Researcher: Let's start with the design itself, a 75-residue minibinder against Sigma-24, a bacterial sigma factor. Here are the two sequences.
Target, Sigma-24: MSTPTETAFLKLVNQHKGILYKASRIYADSIEDREDLQQEILIQLWKSYQNFKGNSEFSTWMYRVAINTAITYLKKEKQRSKNHTDSPHHFEVQHEDYNPTKDKQLEVFYRAVQELNSLEKAVIFYFMEGMSHKDIGSNLGLSEGNARVKLNRTKEKIQQIIKKSGYEF
Starting binder: MSALARKVEEFLKDDPEALSLFRSAISSGSKKSIRKFFNRLRRSNSPRSWDILFLILFLFFKFDDDDDDFFFADD

A model of the two together, with the target as the first chain:
Amino acid sequence: MSTPTETAFLKLVNQHKGILYKASRIYADSIEDREDLQQEILIQLWKSYQNFKGNSEFSTWMYRVAINTAITYLKKEKQRSKNHTDSPHHFEVQHEDYNPTKDKQLEVFYRAVQELNSLEKAVIFYFMEGMSHKDIGSNLGLSEGNARVKLNRTKEKIQQIIKKSGYEF
Amino acid sequence: MSALARKVEEFLKDDPEALSLFRSAISSGSKKSIRKFFNRLRRSNSPRSWDILFLILFLFFKFDDDDDDFFFADD
Repeated sequence: MSTPTETAFLKLVNQHKGILYKASRIYADSIEDREDLQQEILIQLWKSYQNFKGNSEFSTWMYRVAINTAITYLKKEKQRSKNHTDSPHHFEVQHEDYNPTKDKQLEVFYRAVQELNSLEKAVIFYFMEGMSHKDIGSNLGLSEGNARVKLNRTKEKIQQIIKKSGYEF
Repeated sequence: MSALARKVEEFLKDDPEALSLFRSAISSGSKKSIRKFFNRLRRSNSPRSWDILFLILFLFFKFDDDDDDFFFADD
């Protein structure tokens, strides 16, 4: 049985669980890796929750932790596989019955996203959240102009990867 | 086109609010109505909403720089 503080935390996370889906879909490839990344994000969120003072919206804070965790996860994945040991802390988060791998167009698109580097992935993530070029820049340490250029180049890269794959939409 | 529209409606069949906003957006074509629809998809906690937003951006708008204003949550 969860403690009252853990229960409140999980309620807030479930209200924003789309963030977990978005980060894991962009930063991890296999179903197993996506689930592992979501658990790692939850662990980091829980560790940081004690320091969350409510100075910002929970979702804003959650995005920051999720992106930082995903970047670290991607670096570890590229260096080598780790043997997993069971974690004593495993979070239960509600999941919808939905299998996006049935859609060929969606699968091709996400395969292209997987070829992006960490900065490019973050730029697409924030763009999809509706952030202006200025706000993307503020979150990534780029000027508004540099954020605009980076976003445009990332869009072009996705299109070129899909074109080289030979799939016609 | 009708193929994309059918796909959007199938993805969102269990979200009547999103469907209503989608239909308003395609009927009016206005930036305001399109932005309202996209913001509904963004605030949804559903993976379907996120995924269909991605497909619309790629298939319909082709990530053109001139069309970025449709995707910004504010203004």
How does it sit?

Modeller: The reported effects on binding are plausible, but they are predictions, and the structures are computed too; nothing here is measured. In the model, the binder's helix 4 carries most of the interface. W50, F54, L57, F58 and F63 lie along a greasy strip of the target that includes F109, F127 and M128. D51 hydrogen-bonds to the target's Y21, Y98 and Y110. At the edges, the binder's K7 forms a salt bridge with the target's D103, N45 caps the target's N14 to G18 stretch, and D68 pairs with the target's K155.

Researcher: Does the mutant with L57I and D68I strengthen how the binder holds onto the target?

Modeller: No, binding is predicted to get much weaker. In helix 4, L57 touches the target's F127 and M128; I57 keeps only F127. In helix 5, D68 gives up its hydrogen bond to the target's H133 and its salt bridge with K155, leaving I68 against F127. The binder's K7 and R42 lose polar links as well. Losing so many at once may be the cause, but the two swaps aren't separated. The starting design remains the best design so far.

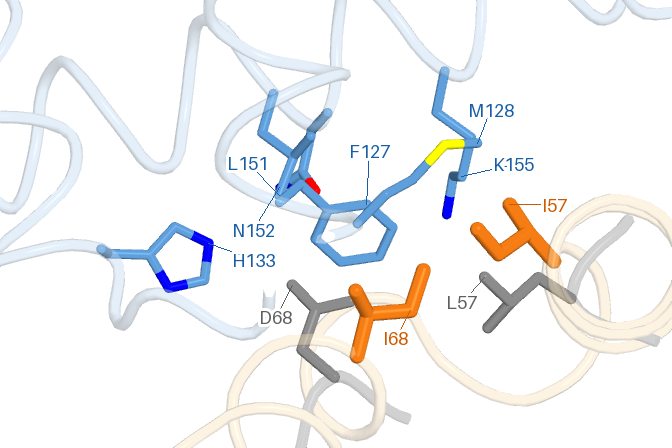
L57I and D68I, with the old side chains in gray, the new ones in orange and target residues including F127, M128, H133 and K155 in blue. Dashes in these pictures mark polar contacts in a single prediction; the text counts only contacts that most of the models share.

Researcher: Next, tell me what N45H, L59Q and D65H together do to affinity for the target.

Modeller: They leave it about unchanged, by prediction. N45, in a loop, hydrogen-bonds to the backbone of the target's N14, Q15 and G18; H45 only rests on K17. Q59 makes faint contact with the target's Q105 and F169, and H65 trades a hydrogen bond to N152 for a light brush with K155. Elsewhere, the binder's F61 gains contact with the target's F109 and I124, which may offset the losses. None of the three swaps is kept.

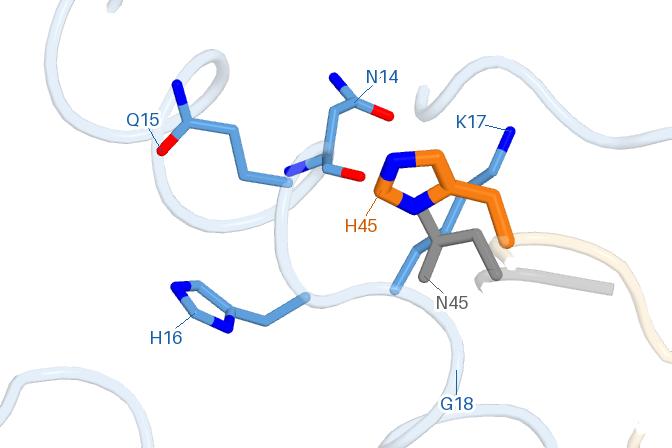
N45H beside the target's N14, Q15, H16, K17 and G18.

Researcher: Please excuse the basic question, but what do F11L, D65M and F71R do to affinity for the target?

Modeller: They reduce it, the model says. In helix 1, F11 sits against the target's Y98, while L11 just grazes D103. M65 loses the hydrogen bond to the target's N152. In helix 5, F71 lies on the target's F127, and R71 finds no lasting partner. The whole pose shifts, too. One likely factor is that a charged arginine is a poor stand-in for an aromatic ring beside F127. The best design so far is unchanged.

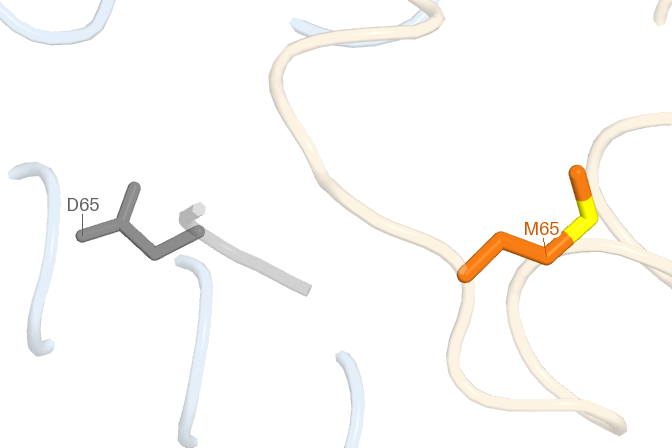
D65M, with the old binder laid onto the new pose; no target residue is close enough to be drawn.

Researcher: Does combining F11Q, D51Q and F58M strengthen how the binder holds onto the target?

Modeller: No, binding is expected to be far weaker. The prediction settles on no pose it trusts, so there are no new contacts to read. At stake are F11's contact with the target's Y98, F58's with F109, I162 and F169, and D51's hydrogen bonds to Y21, Y98 and Y110. Glutamine is longer than aspartate and uncharged, so it may not fit among those tyrosines. The blame can't be divided, and all three swaps are dropped.

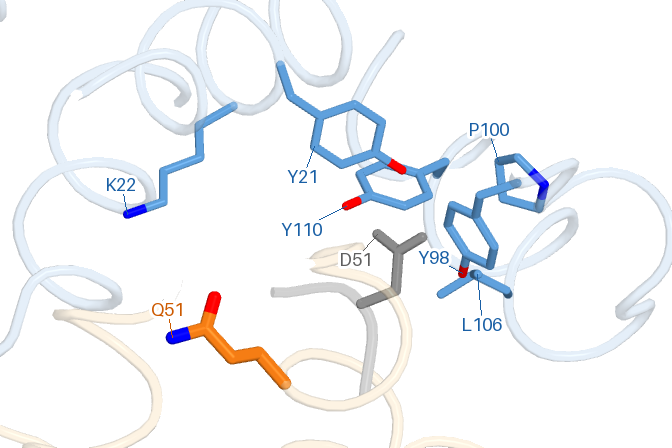
D51Q, laid onto the earlier design's pose, near the target's Y21, Y98, L106 and Y110.

Researcher: Tell me what F54E plus F71M does to affinity for the target.

Modeller: It lowers it sharply, according to the prediction, and again no trustworthy pose emerges. F54, in helix 4, is surrounded by the target's F109, Y110 and M128, and F71 touches F127. E54 would put a negative charge into that greasy pocket, a plausible reason for the drop, though F71M changes at the same time. The best design so far keeps both phenylalanines.

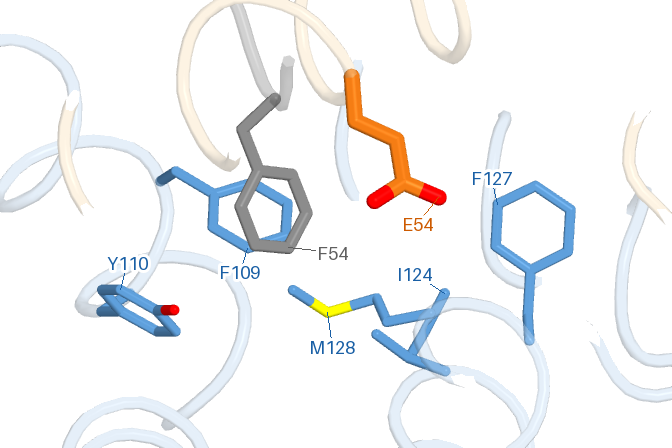
F54E among the target's F109, Y110, F127 and M128.

Researcher: A basic question again: what does the mutant carrying F11R, L55V and F71V do to affinity for the target?

Modeller: It reduces it greatly, as modelled, with no reliable pose. L55, in helix 4, covers the target's Q105 and L106; F11 meets Y98 and F71 meets F127. All three swaps give up greasy surface, two by shrinking and one by bringing in a charge, and that may be the trouble. Which one matters most is unknown. None is carried forward.

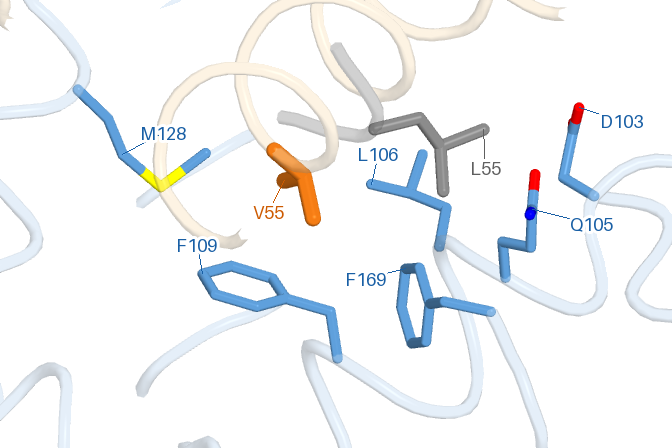
L55V near the target's Q105, L106, F109 and M128.

Researcher: Do L57F, F61L and D74R strengthen how the binder holds onto the target?

Modeller: Yes, the prediction is stronger binding. F57 still covers the target's F127 and M128 and now reaches I124. F61 has no steady contact, whereas L61 settles against the target's K155, I158 and Q159, and its backbone hydrogen-bonds to Q159. R74 touches nothing, as D74 did. The larger aromatic ring at 57 probably suits the greasy surface, but the gain belongs to the set. All three swaps go into the new best design so far.

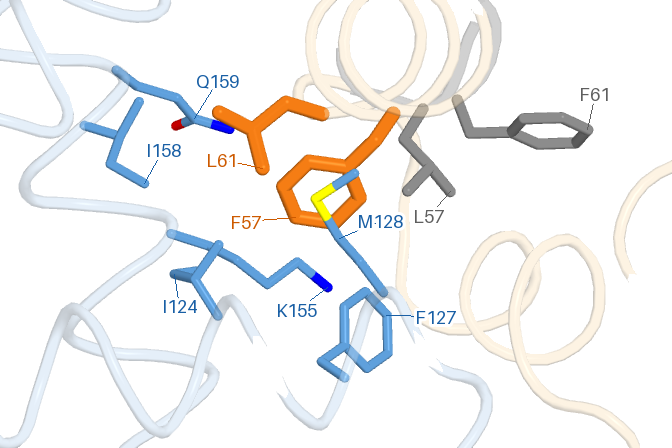
L57F and F61L with the target's I124, F127, M128, K155, I158 and Q159.

Researcher: Working from that design, tell me what W50Y, L59F and F72A do to affinity for the target.

Modeller: They lower it a great deal, by prediction. W50 spans the target's Y21, K22, F125 and M128 and hydrogen-bonds to Y110; Y50 reaches only G18 and K22. F72 covers the target's F127, M131, S132 and H133, but A72 keeps just S132. F59 does gain I162 and F169, without rescuing the mutant. Smaller side chains at 50 and 72 may simply leave too much uncovered. The best design so far stands.

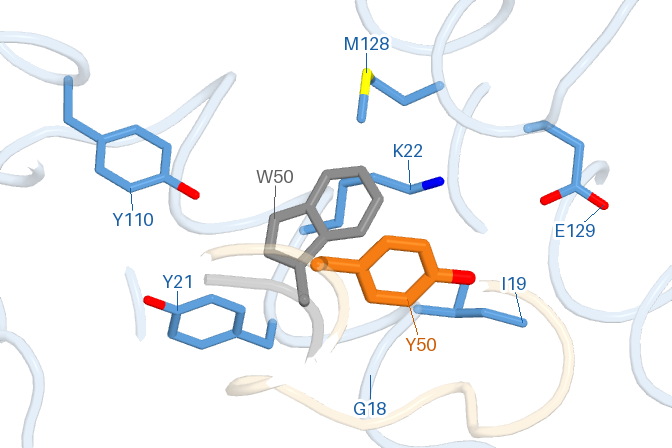
W50Y near the target's G18, Y21, K22, Y110 and M128.

Researcher: Excuse another simple one, but what does swapping in K7R, F57E and F58P do to affinity for the target?

Modeller: It cuts it severely in the prediction, and the pose can't be trusted. K7 holds the target's D103 and Q105, F57 covers I124, F127 and M128, and F58 rests on F109, V113, I158 and I162. Proline fits badly inside a helix, so P58 may disturb helix 4 itself. Still, E57 and R7 arrive with it, so the fault isn't pinned down. All three swaps are left out.

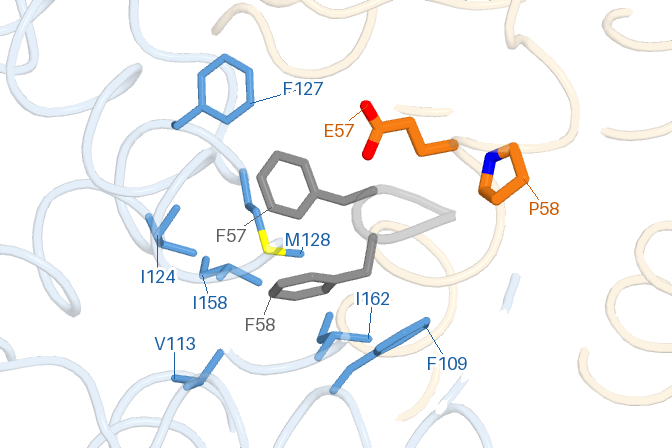
F57E and F58P, laid onto the earlier design's pose, by the target's F109, I124, F127, M128 and I162.

Researcher: Does A18L with D51S strengthen how the binder holds onto the target?

Modeller: No, much weaker binding is predicted, again without a dependable pose. A18, in helix 2, touches nothing on the target. D51 is the one at the interface, bonded to the target's Y21, Y98 and Y110 and resting on L106. Serine is shorter and uncharged, so it probably can't replace those links, although A18L isn't cleared of blame. The best design so far keeps A18 and D51.

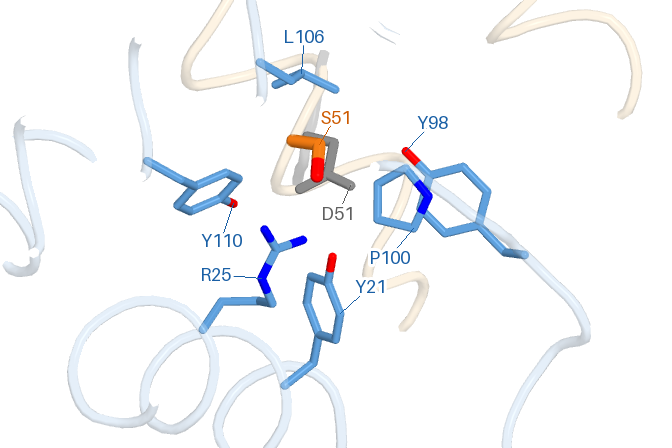
D51S, laid onto the earlier design's pose, near the target's Y21, Y98, L106 and Y110.

Researcher: Tell me what L53N, F54Y and F57N do to affinity for the target.

Modeller: They lower it by a wide margin in the model. Y54 actually gains neighbors on the target, including K22, I26 and F125, plus a hydrogen bond to E129. But N57 keeps only M128, losing I124 and F127, and N53 merely skims M128. The pose shifts, and the binder's K7 lets go of the target's D103 and Q105. Polar asparagine is likely a poor cover for greasy residues. The swaps aren't adopted.

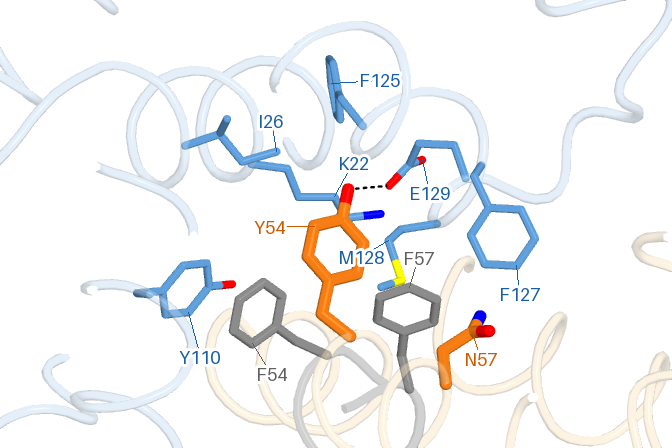
F54Y and F57N with the target's K22, Y110, F125, F127, M128 and E129.

Researcher: What about F54V and A73I, then: what do they do to affinity for the target?

Modeller: They raise it, by prediction. V54 is smaller but still greasy; it gives up the target's Y110 and V113, keeps F109 and M128, and meets L106. In the loop after helix 5, A73 only grazes the target's G130, while I73 rests on M131 and S132. The extra greasy surface at 73 may help, though neither swap is tested alone. Both join the new best design so far.

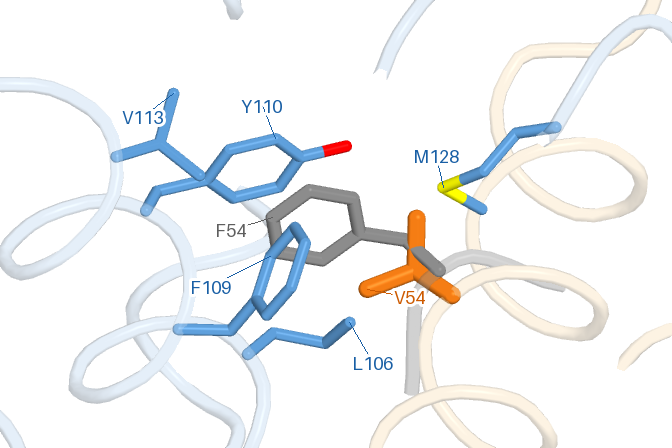
F54V near the target's L106, F109, Y110, V113 and M128.

Researcher: Does the mutant with R42S, D51E and L53I strengthen how the binder holds onto the target?

Modeller: No, binding is computed to be far weaker, with no credible pose. R42, in helix 3, hydrogen-bonds through its side chain to the backbone of the target's M128 and through its own backbone to K22. L53 makes only slight contact with M128. E51 keeps D51's charge but is longer, so it may not fit where D51 meets the target's three tyrosines. The swaps can't be told apart, and the best design so far holds.

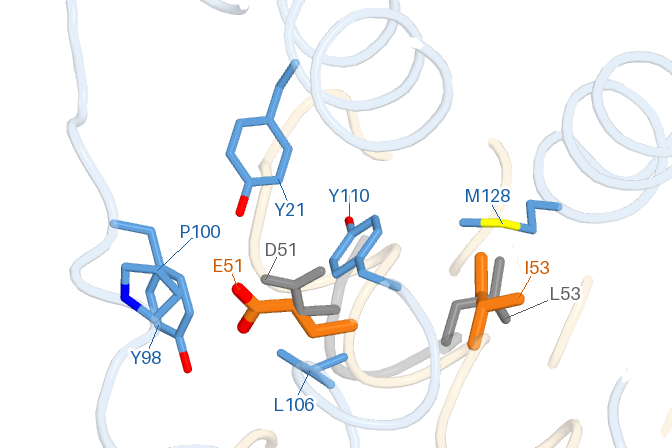
D51E and L53I near the target's Y21, Y98, L106, Y110 and M128.

Researcher: Tell me what L4F, F11Y and F58M do to affinity for the target.

Modeller: They leave it roughly where it was, as predicted. F4 touches nothing on the target, just like L4. F11 only skims the target's Y98, and Y11 leans on L106 instead. M58 keeps Q105 and F109 but loses V108, I162, Y167 and F169. Methionine is still greasy, which may soften that loss. With no predicted gain, the best design so far keeps L4, F11 and F58.

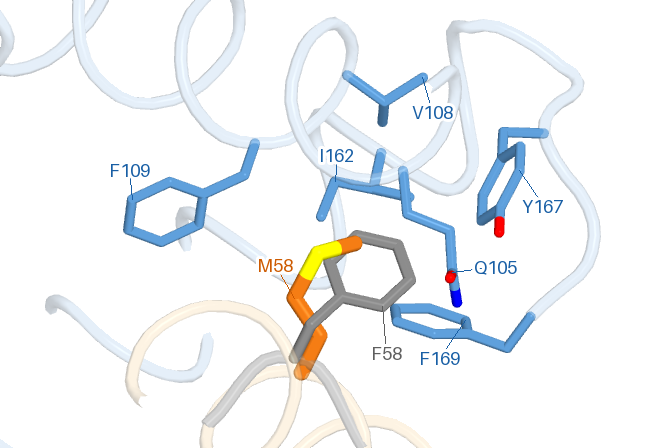
F58M among the target's Q105, V108, F109, I162, Y167 and F169.

Researcher: And, at the risk of asking the obvious, what do R42A, R48I and D69Q do to affinity for the target?

Modeller: They reduce it drastically, the model predicts. R42 loses its links to the target's K22, M128 and E129, R48 its contact with Y98, and D69 its hydrogen bond to H133 and salt bridge with K155. None of the replacements touches the target. The pose shifts, and the binder's N45 loses its hydrogen bonds to the target's backbone. Removing three charged side chains together probably loosens the edges. All three originals stay.

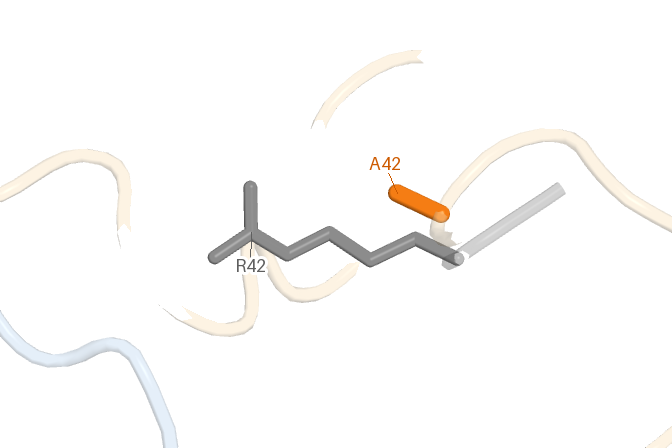
R42A, with the old binder laid onto the new pose; no target residue is close enough to be drawn.

Researcher: Does D51K with F58M strengthen how the binder holds onto the target?

Modeller: No, the prediction is much weaker binding. K51 keeps the target's L106 but loses all three tyrosine hydrogen bonds. M58 holds V108, F109 and I162, and N45 drops its hydrogen bonds to the target's backbone. Since F58M sits in a mutant that comes out level, suspicion falls on D51K, which reverses the charge; that is a lean, not proof. Neither swap is kept.

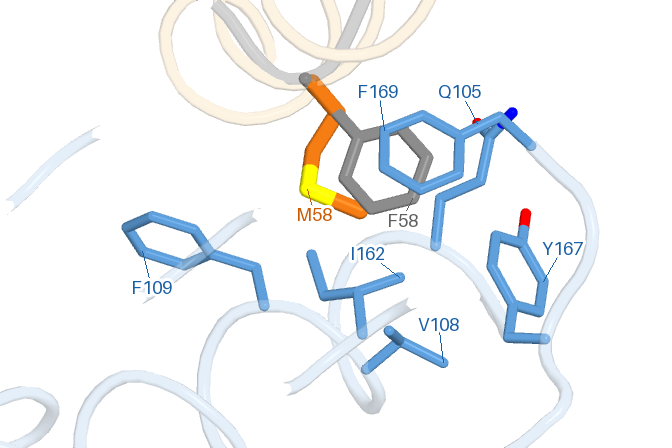
F58M in the mutant with D51K, near the target's Q105, V108, F109, I162, Y167 and F169.

Researcher: Tell me what L4F, F11Y and D68A do to affinity for the target.

Modeller: They raise it, by prediction. Y11 now rests properly on the target's Y98, where F11 only skims it. F4 still touches nothing. A68 loses the salt bridge with the target's K155, but the binder's D69 also pairs with K155, which may make that loss affordable. The credit stays shared. All three swaps enter the best design so far.

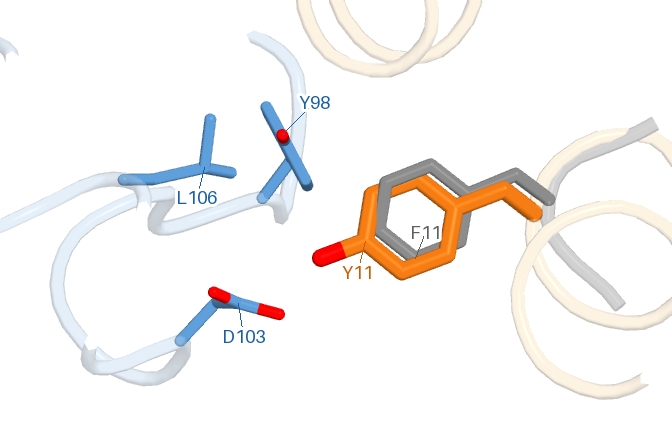
F11Y near the target's Y98, D103 and L106.

Researcher: So which design finishes as the overall best?

Modeller: That one, with L4F, F11Y, F54V, L57F, F61L, D68A, A73I and D74R relative to the start. It is predicted to bind far more strongly than the starting design, and its modelled interface is confident.
Final binder: MSAFARKVEEYLKDDPEALSLFRSAISSGSKKSIRKFFNRLRRSNSPRSWDILVLIFFLFLKFDDDDADFFFIRD

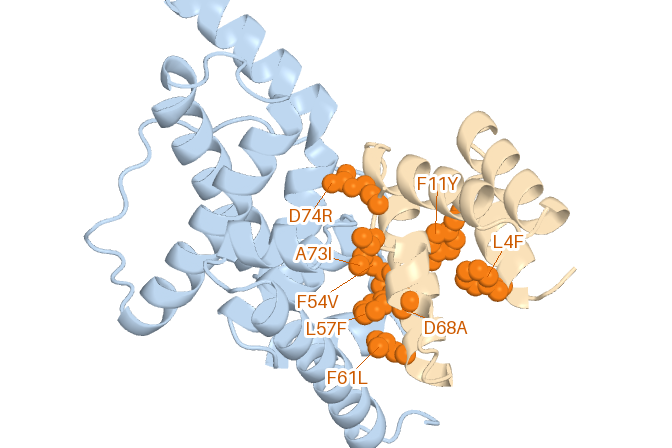
The whole final complex, target in pale blue and binder in pale orange, with the side chains that differ from the start as orange spheres.

Researcher: What does this target want from a binder?

Modeller: The predictions favor a greasy helix 4 with a few well-placed polar anchors. At 57, a large aromatic looks best against the target's I124, F127 and M128; isoleucine, asparagine and glutamate all appear in losing mutants. At 54, compact and greasy valine does well, and glutamate is one to avoid. Keep leucine at 55 and 61, tryptophan at 50 and phenylalanine at 72. Phenylalanine at 58 is the safer choice, though methionine may be tolerated. Isoleucine at 73 adds useful cover over M131 and S132.

Among the polar positions, D51 is the clearest: Q, S, E and K there all come with large predicted losses, though never alone. Keep R42 for the backbone near M128, and D69 for H133 and K155. At 11, an aromatic facing Y98 is favored over leucine, glutamine or arginine. N45 makes good hydrogen bonds, yet a mutant without them comes out level, so it may be less critical.

Avoid charge or asparagine in the greasy strip, and proline within helix 4. Most swaps were tried in company, so treat these as leanings to test one at a time.